# Designing a minibinder for a DUF2271 domain

The target was a DUF2271 domain-containing protein from an Anaerolineae bacterium.

Target sequence: MGYDLDATELKVGGTLSLTLYWKALGEMDTSYTVFVHILDGENRIWGQRDSPPGDGTLPTTGWLPGEVIADHYDVSIQPDAPPGLYVIEIGMYQAETGQRLPIINRKGQVVGDRVLLGEVTVQR

The site combined a stretch of strand, flanked by hydrophobic side chains, with neighboring loops. The binder was a 66-residue miniprotein.

Starting binder: SPSRFLLIAVIEDAGNKNFYIFDDGEEKYLIEAESVEEARRELEKMEELSEEVREAMLDVLDLIAQ

In silico complex, binder last:
């Protein structure tokens, strides 16, 4: 299930701007890389940005419990992307293994390995 | 370690509204607001939020307002 982000329209070759705010709940021993994907209805990537937080200046290993980390991304959409509906996909992974960080609900259960924020319209 | 961080995503619509999105693995929450002050008022109306989530969203809004 995704959100319909009605007011957000992007042009092919344009840029999606978003800021991710991470509230640290505990310390981490592993430095994770954030991915931001713009996916079509067939799960193909038409925009992608991968970076450790803060363009590498705010590694997850330095986060302190209670801290909020502001982590900005500009994601370019390929100029040949077909017009239509796309979904913004976010997650973290360990670059050395490619293993994604699981999403854990309030009951401690693994429910996925990515967050789907919502739908955006891409126009010519 | 269990529970490492909470994510609140803000999508910026230049010169208009911001979208504040939170997903706790069970539910997703969305606020559309033109200002931090408006976002706080909308947050107050969301009675279903756990205290942990509400605190995290308020911390984010406080940071943005700085």

The binder's first strand paired with the target's backbone around Thr19 to Lys23, while a binder helix lay against the target's Tyr21 and Lys23. All structures and binding effects described here were computational predictions, not measurements.

## L30S

Binder Leu30, in the third strand, packed against the target's Tyr3. Relative to the starting binder, L30S seemed to disfavor complex formation in the model, and it was dropped. Serine only grazed target Leu5, and binder Lys28 also lost hold of Tyr3. A small polar side chain probably covered this patch poorly.

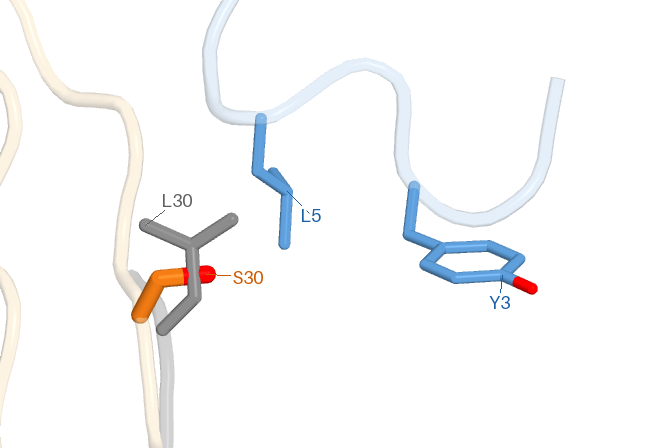
L30S beside target Tyr3 and Leu5, with the old side chain in gray, the new one in orange and target residues in blue. The close-ups each come from a single predicted structure, whose polar contacts are dashed; the discussion ignores those that don't recur across predictions.

## L7A

Binder Leu7, in the first strand, rested on the target's Leu20 and Trp22. Following L7A, the target was predicted to be bound far worse than by the running best. Alanine still touched Trp22 but no longer reached Leu20, presumably leaving hydrophobic space unfilled. Leucine stayed.

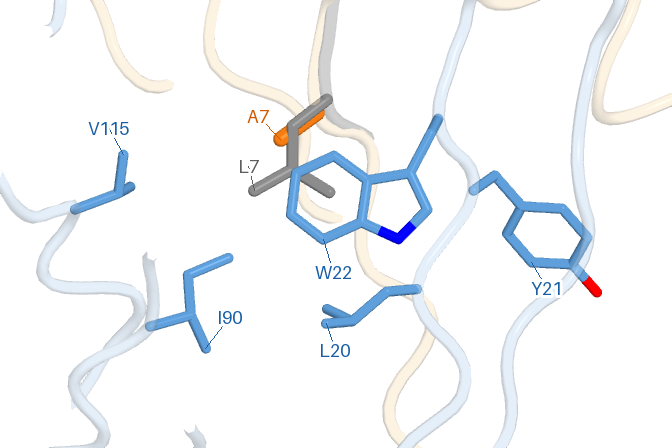
L7A with target Leu20, Tyr21 and Trp22.

## E26K

Binder Glu26, in the third strand, lay against the target's Asn105. When E26K was modeled, the complex was greatly destabilized, and the swap was discarded. No reliable binding arrangement emerged, so contacts could not explain the result. Repulsion from the target's nearby Arg106 and Lys107 was one possibility.

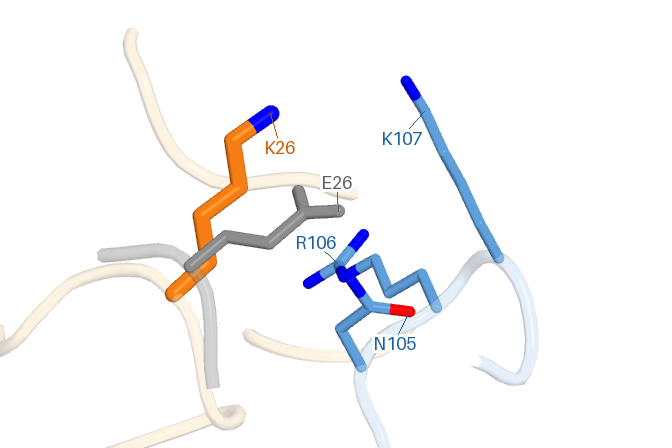
E26K near target Asn105, Arg106 and Lys107.

## Y29A

Binder Tyr29, also in the third strand, hydrogen-bonded to the target's Arg106 and, through its backbone, to target Tyr3. With Y29A, predicted engagement was greatly enhanced, and this design became the running best.

Alanine made no lasting target contact. Elsewhere, binder Ile11, Asp13 and Tyr20 gained packing on target Leu16, Thr8 and Leu117, respectively, while binder Phe19 lost its packing. Removing the ring may have let the binder settle more favorably: a residue can form hydrogen bonds and still hinder the overall fit.

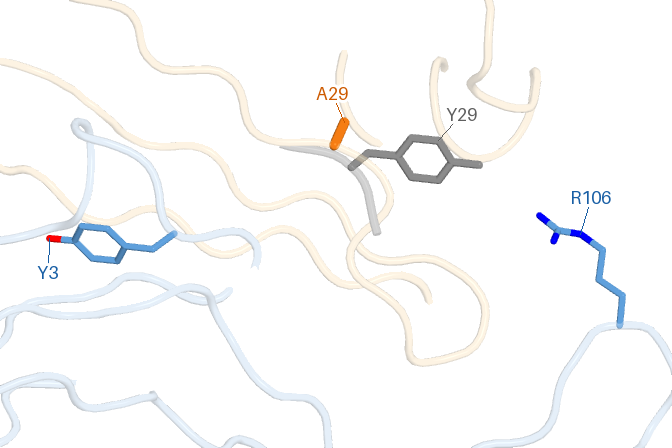
Y29A with target Tyr3 and Arg106.

## R4P

Binder Arg4, just before the first strand, shared a backbone hydrogen bond with the target's Leu25. In the model, R4P seemed to favor complex formation, and it joined Y29A in the running best. Proline kept that bond, added one to target Gly26, and packed on Gly26 and Met28. Binder Ser3 also paired with the backbone of target Ile104. Proline restricts backbone motion, which may have held this loop in a suitable shape.

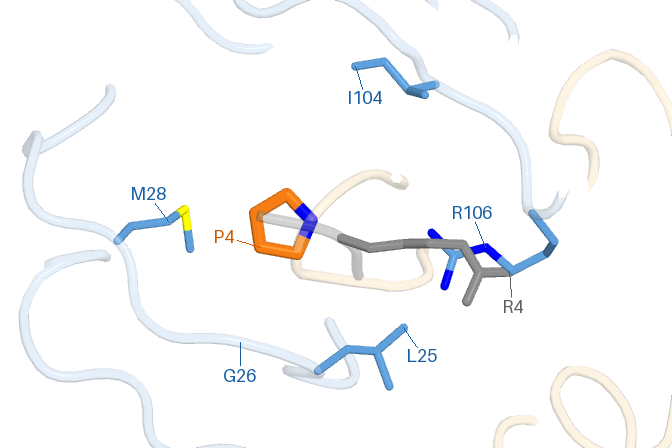
R4P with target Leu25, Gly26, Met28 and Ile104.

## I21Y

Binder Ile21, in the second strand, touched the target's Leu5 and Leu117. After I21Y, the target was expected to be bound worse than by the running best. Tyrosine kept Leu117 but lost Leu5, and its long, flat side chain perhaps fitted less well than a compact, branched one. The swap was not kept.

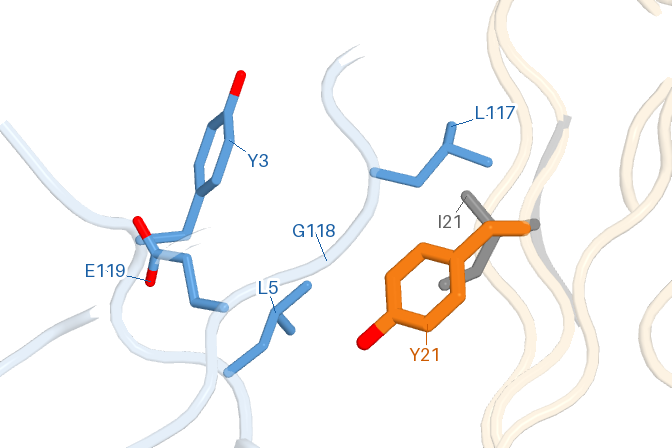
I21Y with target Tyr3, Leu5 and Leu117.

## P2T, L30I and E32H

Binder Pro2 packed on the target's Arg106, binder Leu30 on target Tyr3, and binder Glu32 sat near the like-charged target Asp6. When these swaps were modeled together, the complex was essentially unaffected, so the running best stood. Thr2 merely brushed target Ile104, Ile30 brushed Tyr3, and His32 had no persistent contact. Relief of repulsion may have offset lost packing, but the effects could not be separated.

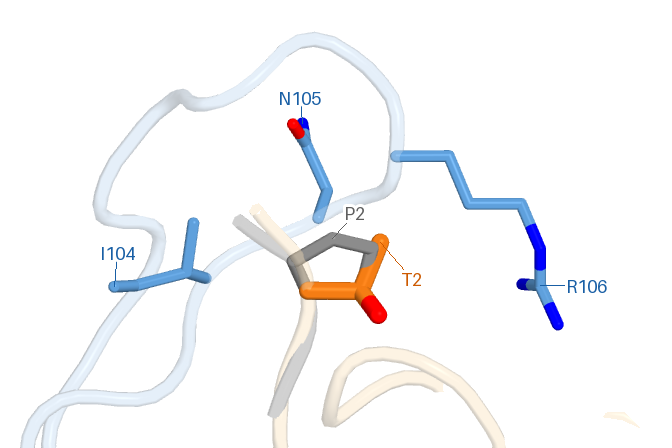
P2T near target Ile104, Asn105 and Arg106.

## P4H, F5L and L30V

Binder Pro4 held the target's Leu25 to Met28 loop, and binder Leu30 touched target Tyr3. Binder Phe5 nestled among target Trp22, Met28, Trp63, Met92 and Leu101. With all three swaps, predicted engagement was impaired, and none was retained.

His4 lost the bond to target Gly26 and leaned on Arg106, while Val30 shifted to target Leu5. The binder's new Leu5 touched target Trp22, Ala24 and Met92 but missed Met28, Trp63 and Leu101. An underfilled pocket was a plausible cause, though no single swap could be blamed.

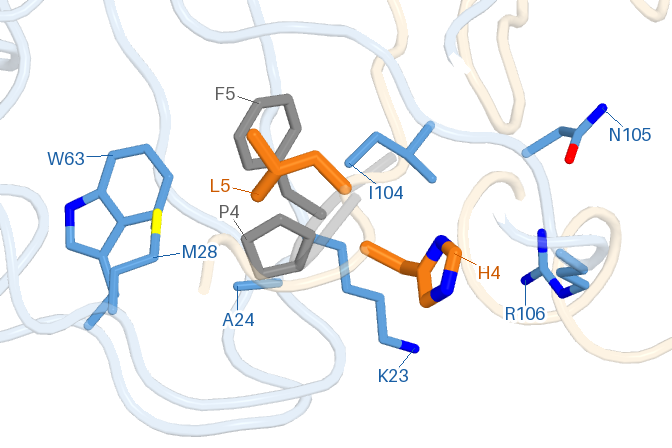
F5L and P4H with target Ala24, Met28, Trp63 and Arg106.

## E52K

Binder Glu52, in the second helix, formed a salt bridge with the target's Arg106. Relative to the running best, E52K seemed to leave modeled complex formation about the same, and it was not adopted. Lysine lost the bridge and only skimmed target Leu25. The pairing was apparently dispensable, as exposed salt bridges often are.

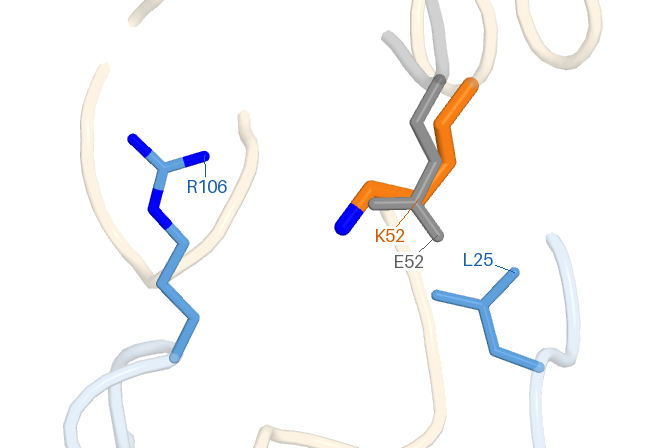
E52K with target Leu25 and Arg106.

## E26D, E32V and V60E

Binder Glu26 hydrogen-bonded to the target's Asn105, binder Glu32 lay near target Asp6, and binder Val60 packed on target Tyr21. Following these swaps, the target was predicted to be bound far worse, and all were discarded. The model found no dependable placement for the binder. Putting a charge against Tyr21 or shortening residue 26 could have been costly, but the cause remained unresolved.

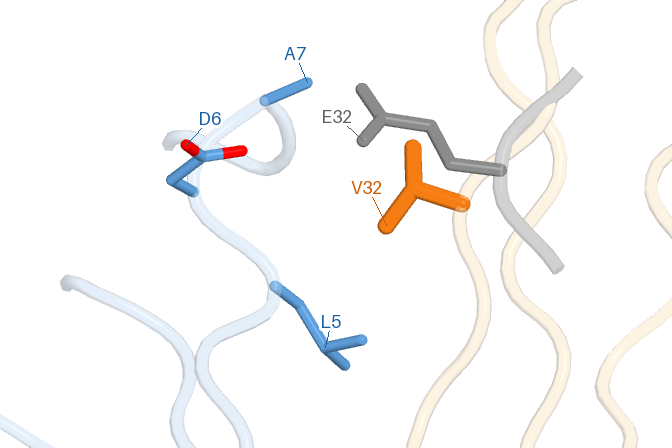
E32V, laid onto the earlier design's pose, near target Leu5, Asp6 and Ala7.

## I21V

Binder Ile21 again started against the target's Leu5 and Leu117. When I21V was modeled, the complex was largely unaffected, and isoleucine stayed. Valine kept Leu117 and traded Leu5 for target Tyr3. Since tyrosine had also lost Leu5, its poorer showing probably reflected its bulk or shape more than that missing contact.

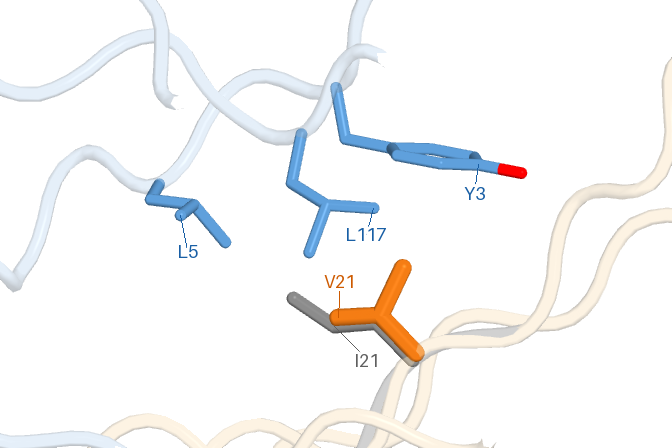
I21V with target Tyr3, Leu5 and Leu117.

## S3T, D13S and D24E

Binder Ser3 hydrogen-bonded to the target's Ile104 and Arg106. Binder Asp13 grazed target Ala7 to Glu9, and binder Asp24 lightly touched the loop around Arg106. With these swaps, predicted engagement was enhanced, and all three entered the running best.

Thr3 kept the Ile104 bonds but not the one to Arg106, and Ser13 remained peripheral. Glu24 packed on Asn105 and Arg106, bonding to the latter's backbone and forming a salt bridge with its side chain. Glutamate's extra reach offered a likely explanation, although this swap was never tested alone.

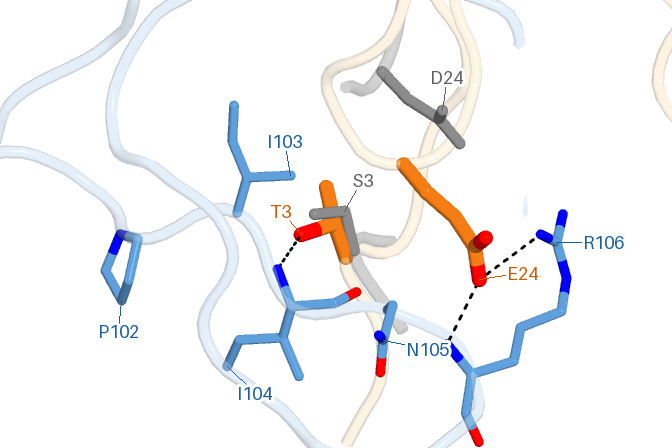
S3T and D24E with target Ile104, Asn105 and Arg106.

## S1M

Binder Ser1, at the chain's tip, had only slight contact with the target's Ile104. In the model, S1M seemed to disfavor complex formation, and it was set aside. Methionine found no stable partner, binder Pro2 left target Arg106, and binder Thr3 lost its bonds to Ile104. The larger residue may have dislodged the whole terminus.

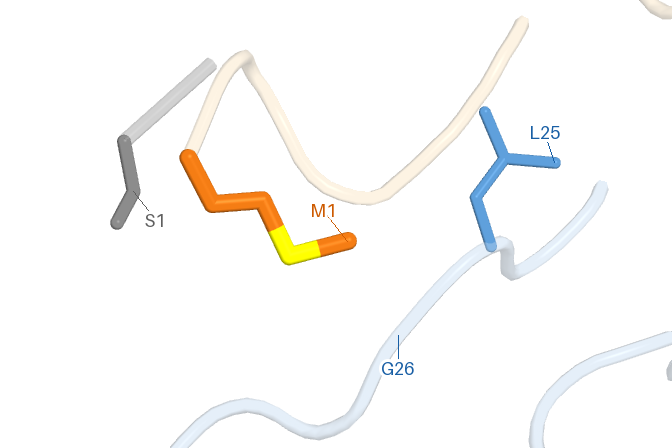
S1M near target Leu25 and Gly26.

## E24W

Binder Glu24 gripped the target's Asn105 and Arg106. Following E24W, the target was expected to be bound far worse than by the running best. Tryptophan made no consistent contact, and binder Pro2 and Thr3 lost their links to the same target loop. A bulky, neutral ring apparently could not replace a carboxylate beside arginine, and glutamate stayed.

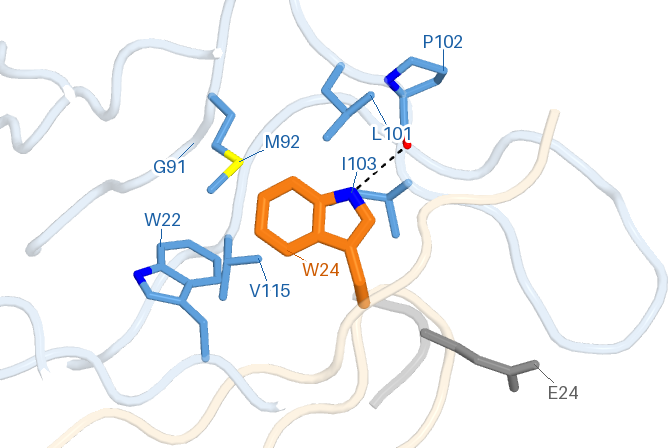
E24W with target Trp22, Met92, Leu101 and Ile103.

## F5M, V10W and A56Q

Binder Phe5 filled the pocket by the target's Trp22. Binder Val10 paired with the backbone of target Thr19 and touched Tyr21, while binder Ala56 packed on target Lys23. When these swaps were modeled, the complex was greatly destabilized, and they were rejected. No trustworthy arrangement was found, leaving both the loss of the aromatic ring and crowding by larger residues as possible causes.

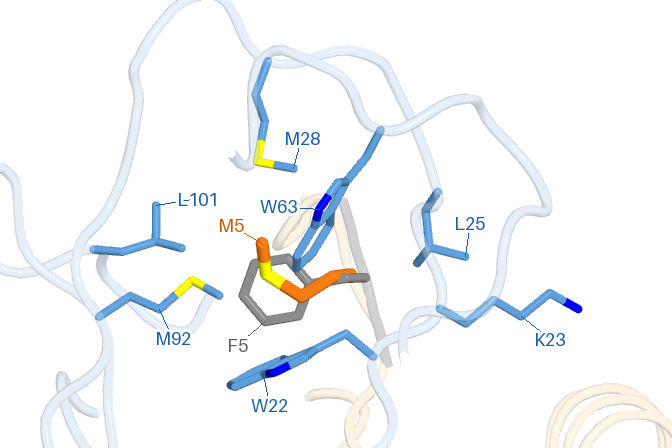
F5M with target Trp22, Met28, Trp63, Met92 and Leu101.

## A9K

Binder Ala9, in the first strand, lightly touched the target's Thr19, Leu20, Ile90 and Leu117. With A9K, predicted engagement was severely impaired, so alanine remained. Lysine packed on Leu20 and Leu117 and bonded to the latter's backbone, but binder Tyr20 lost target Leu117 and Gly118. Placing a charge in this hydrophobic space probably cost more than the new contacts returned.

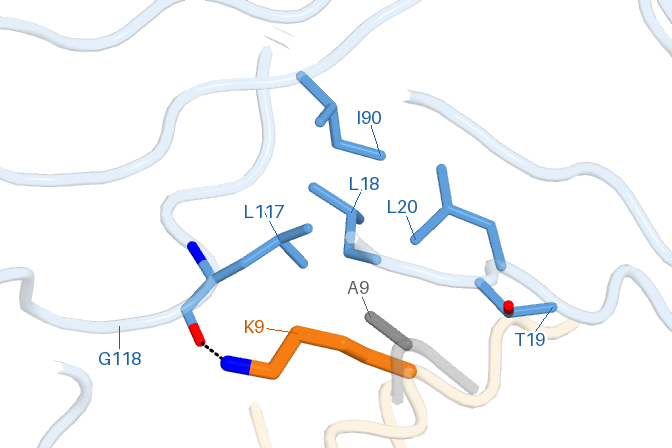
A9K with target Leu20, Ile90, Leu117 and Gly118.

## The overall best design

The best design carried S3T, R4P, D13S, D24E and Y29A. It was predicted to bind far better than the starting binder, with a confidently modeled interface.

Final binder: SPTPFLLIAVIESAGNKNFYIFDEGEEKALIEAESVEEARRELEKMEELSEEVREAMLDVLDLIAQ

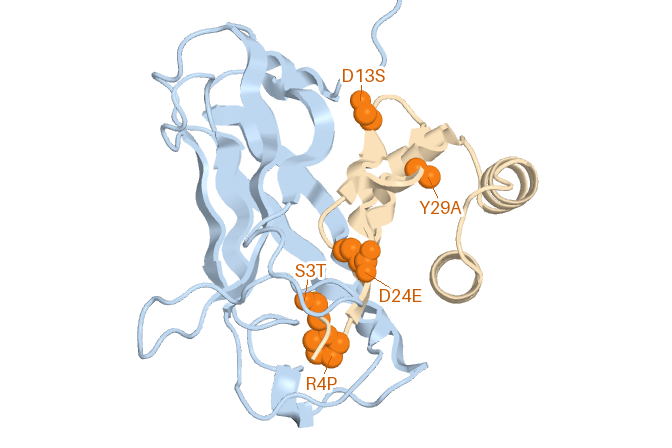
The final complex, with the target in pale blue, the binder in pale orange and side chains changed from the start as orange spheres.

## What this target wants

The predictions favored a binder strand paired with the target through positions 6, 8 and 10. Along it, they favored leucine at 7 against target Leu20 and Trp22, and a small, uncharged residue at 9. Phenylalanine at 5 filled the neighboring hydrophobic pocket, although it was only ever replaced alongside other swaps. Binder Val60, Leu63 and Ile64 covered target Tyr21, and binder Asp59 paired with target Lys23.

Around the target's loops, the models preferred proline at binder position 4, serine over methionine at 1, and glutamate at 24 and 26, near target Asn105 and Arg106. Elsewhere on the binder, they favored alanine at 29, isoleucine or valine at 21, and leucine over serine at 30. They argued against shrinking Leu7, lysine at 9 or 26, and large rings at 21, 24 or 29.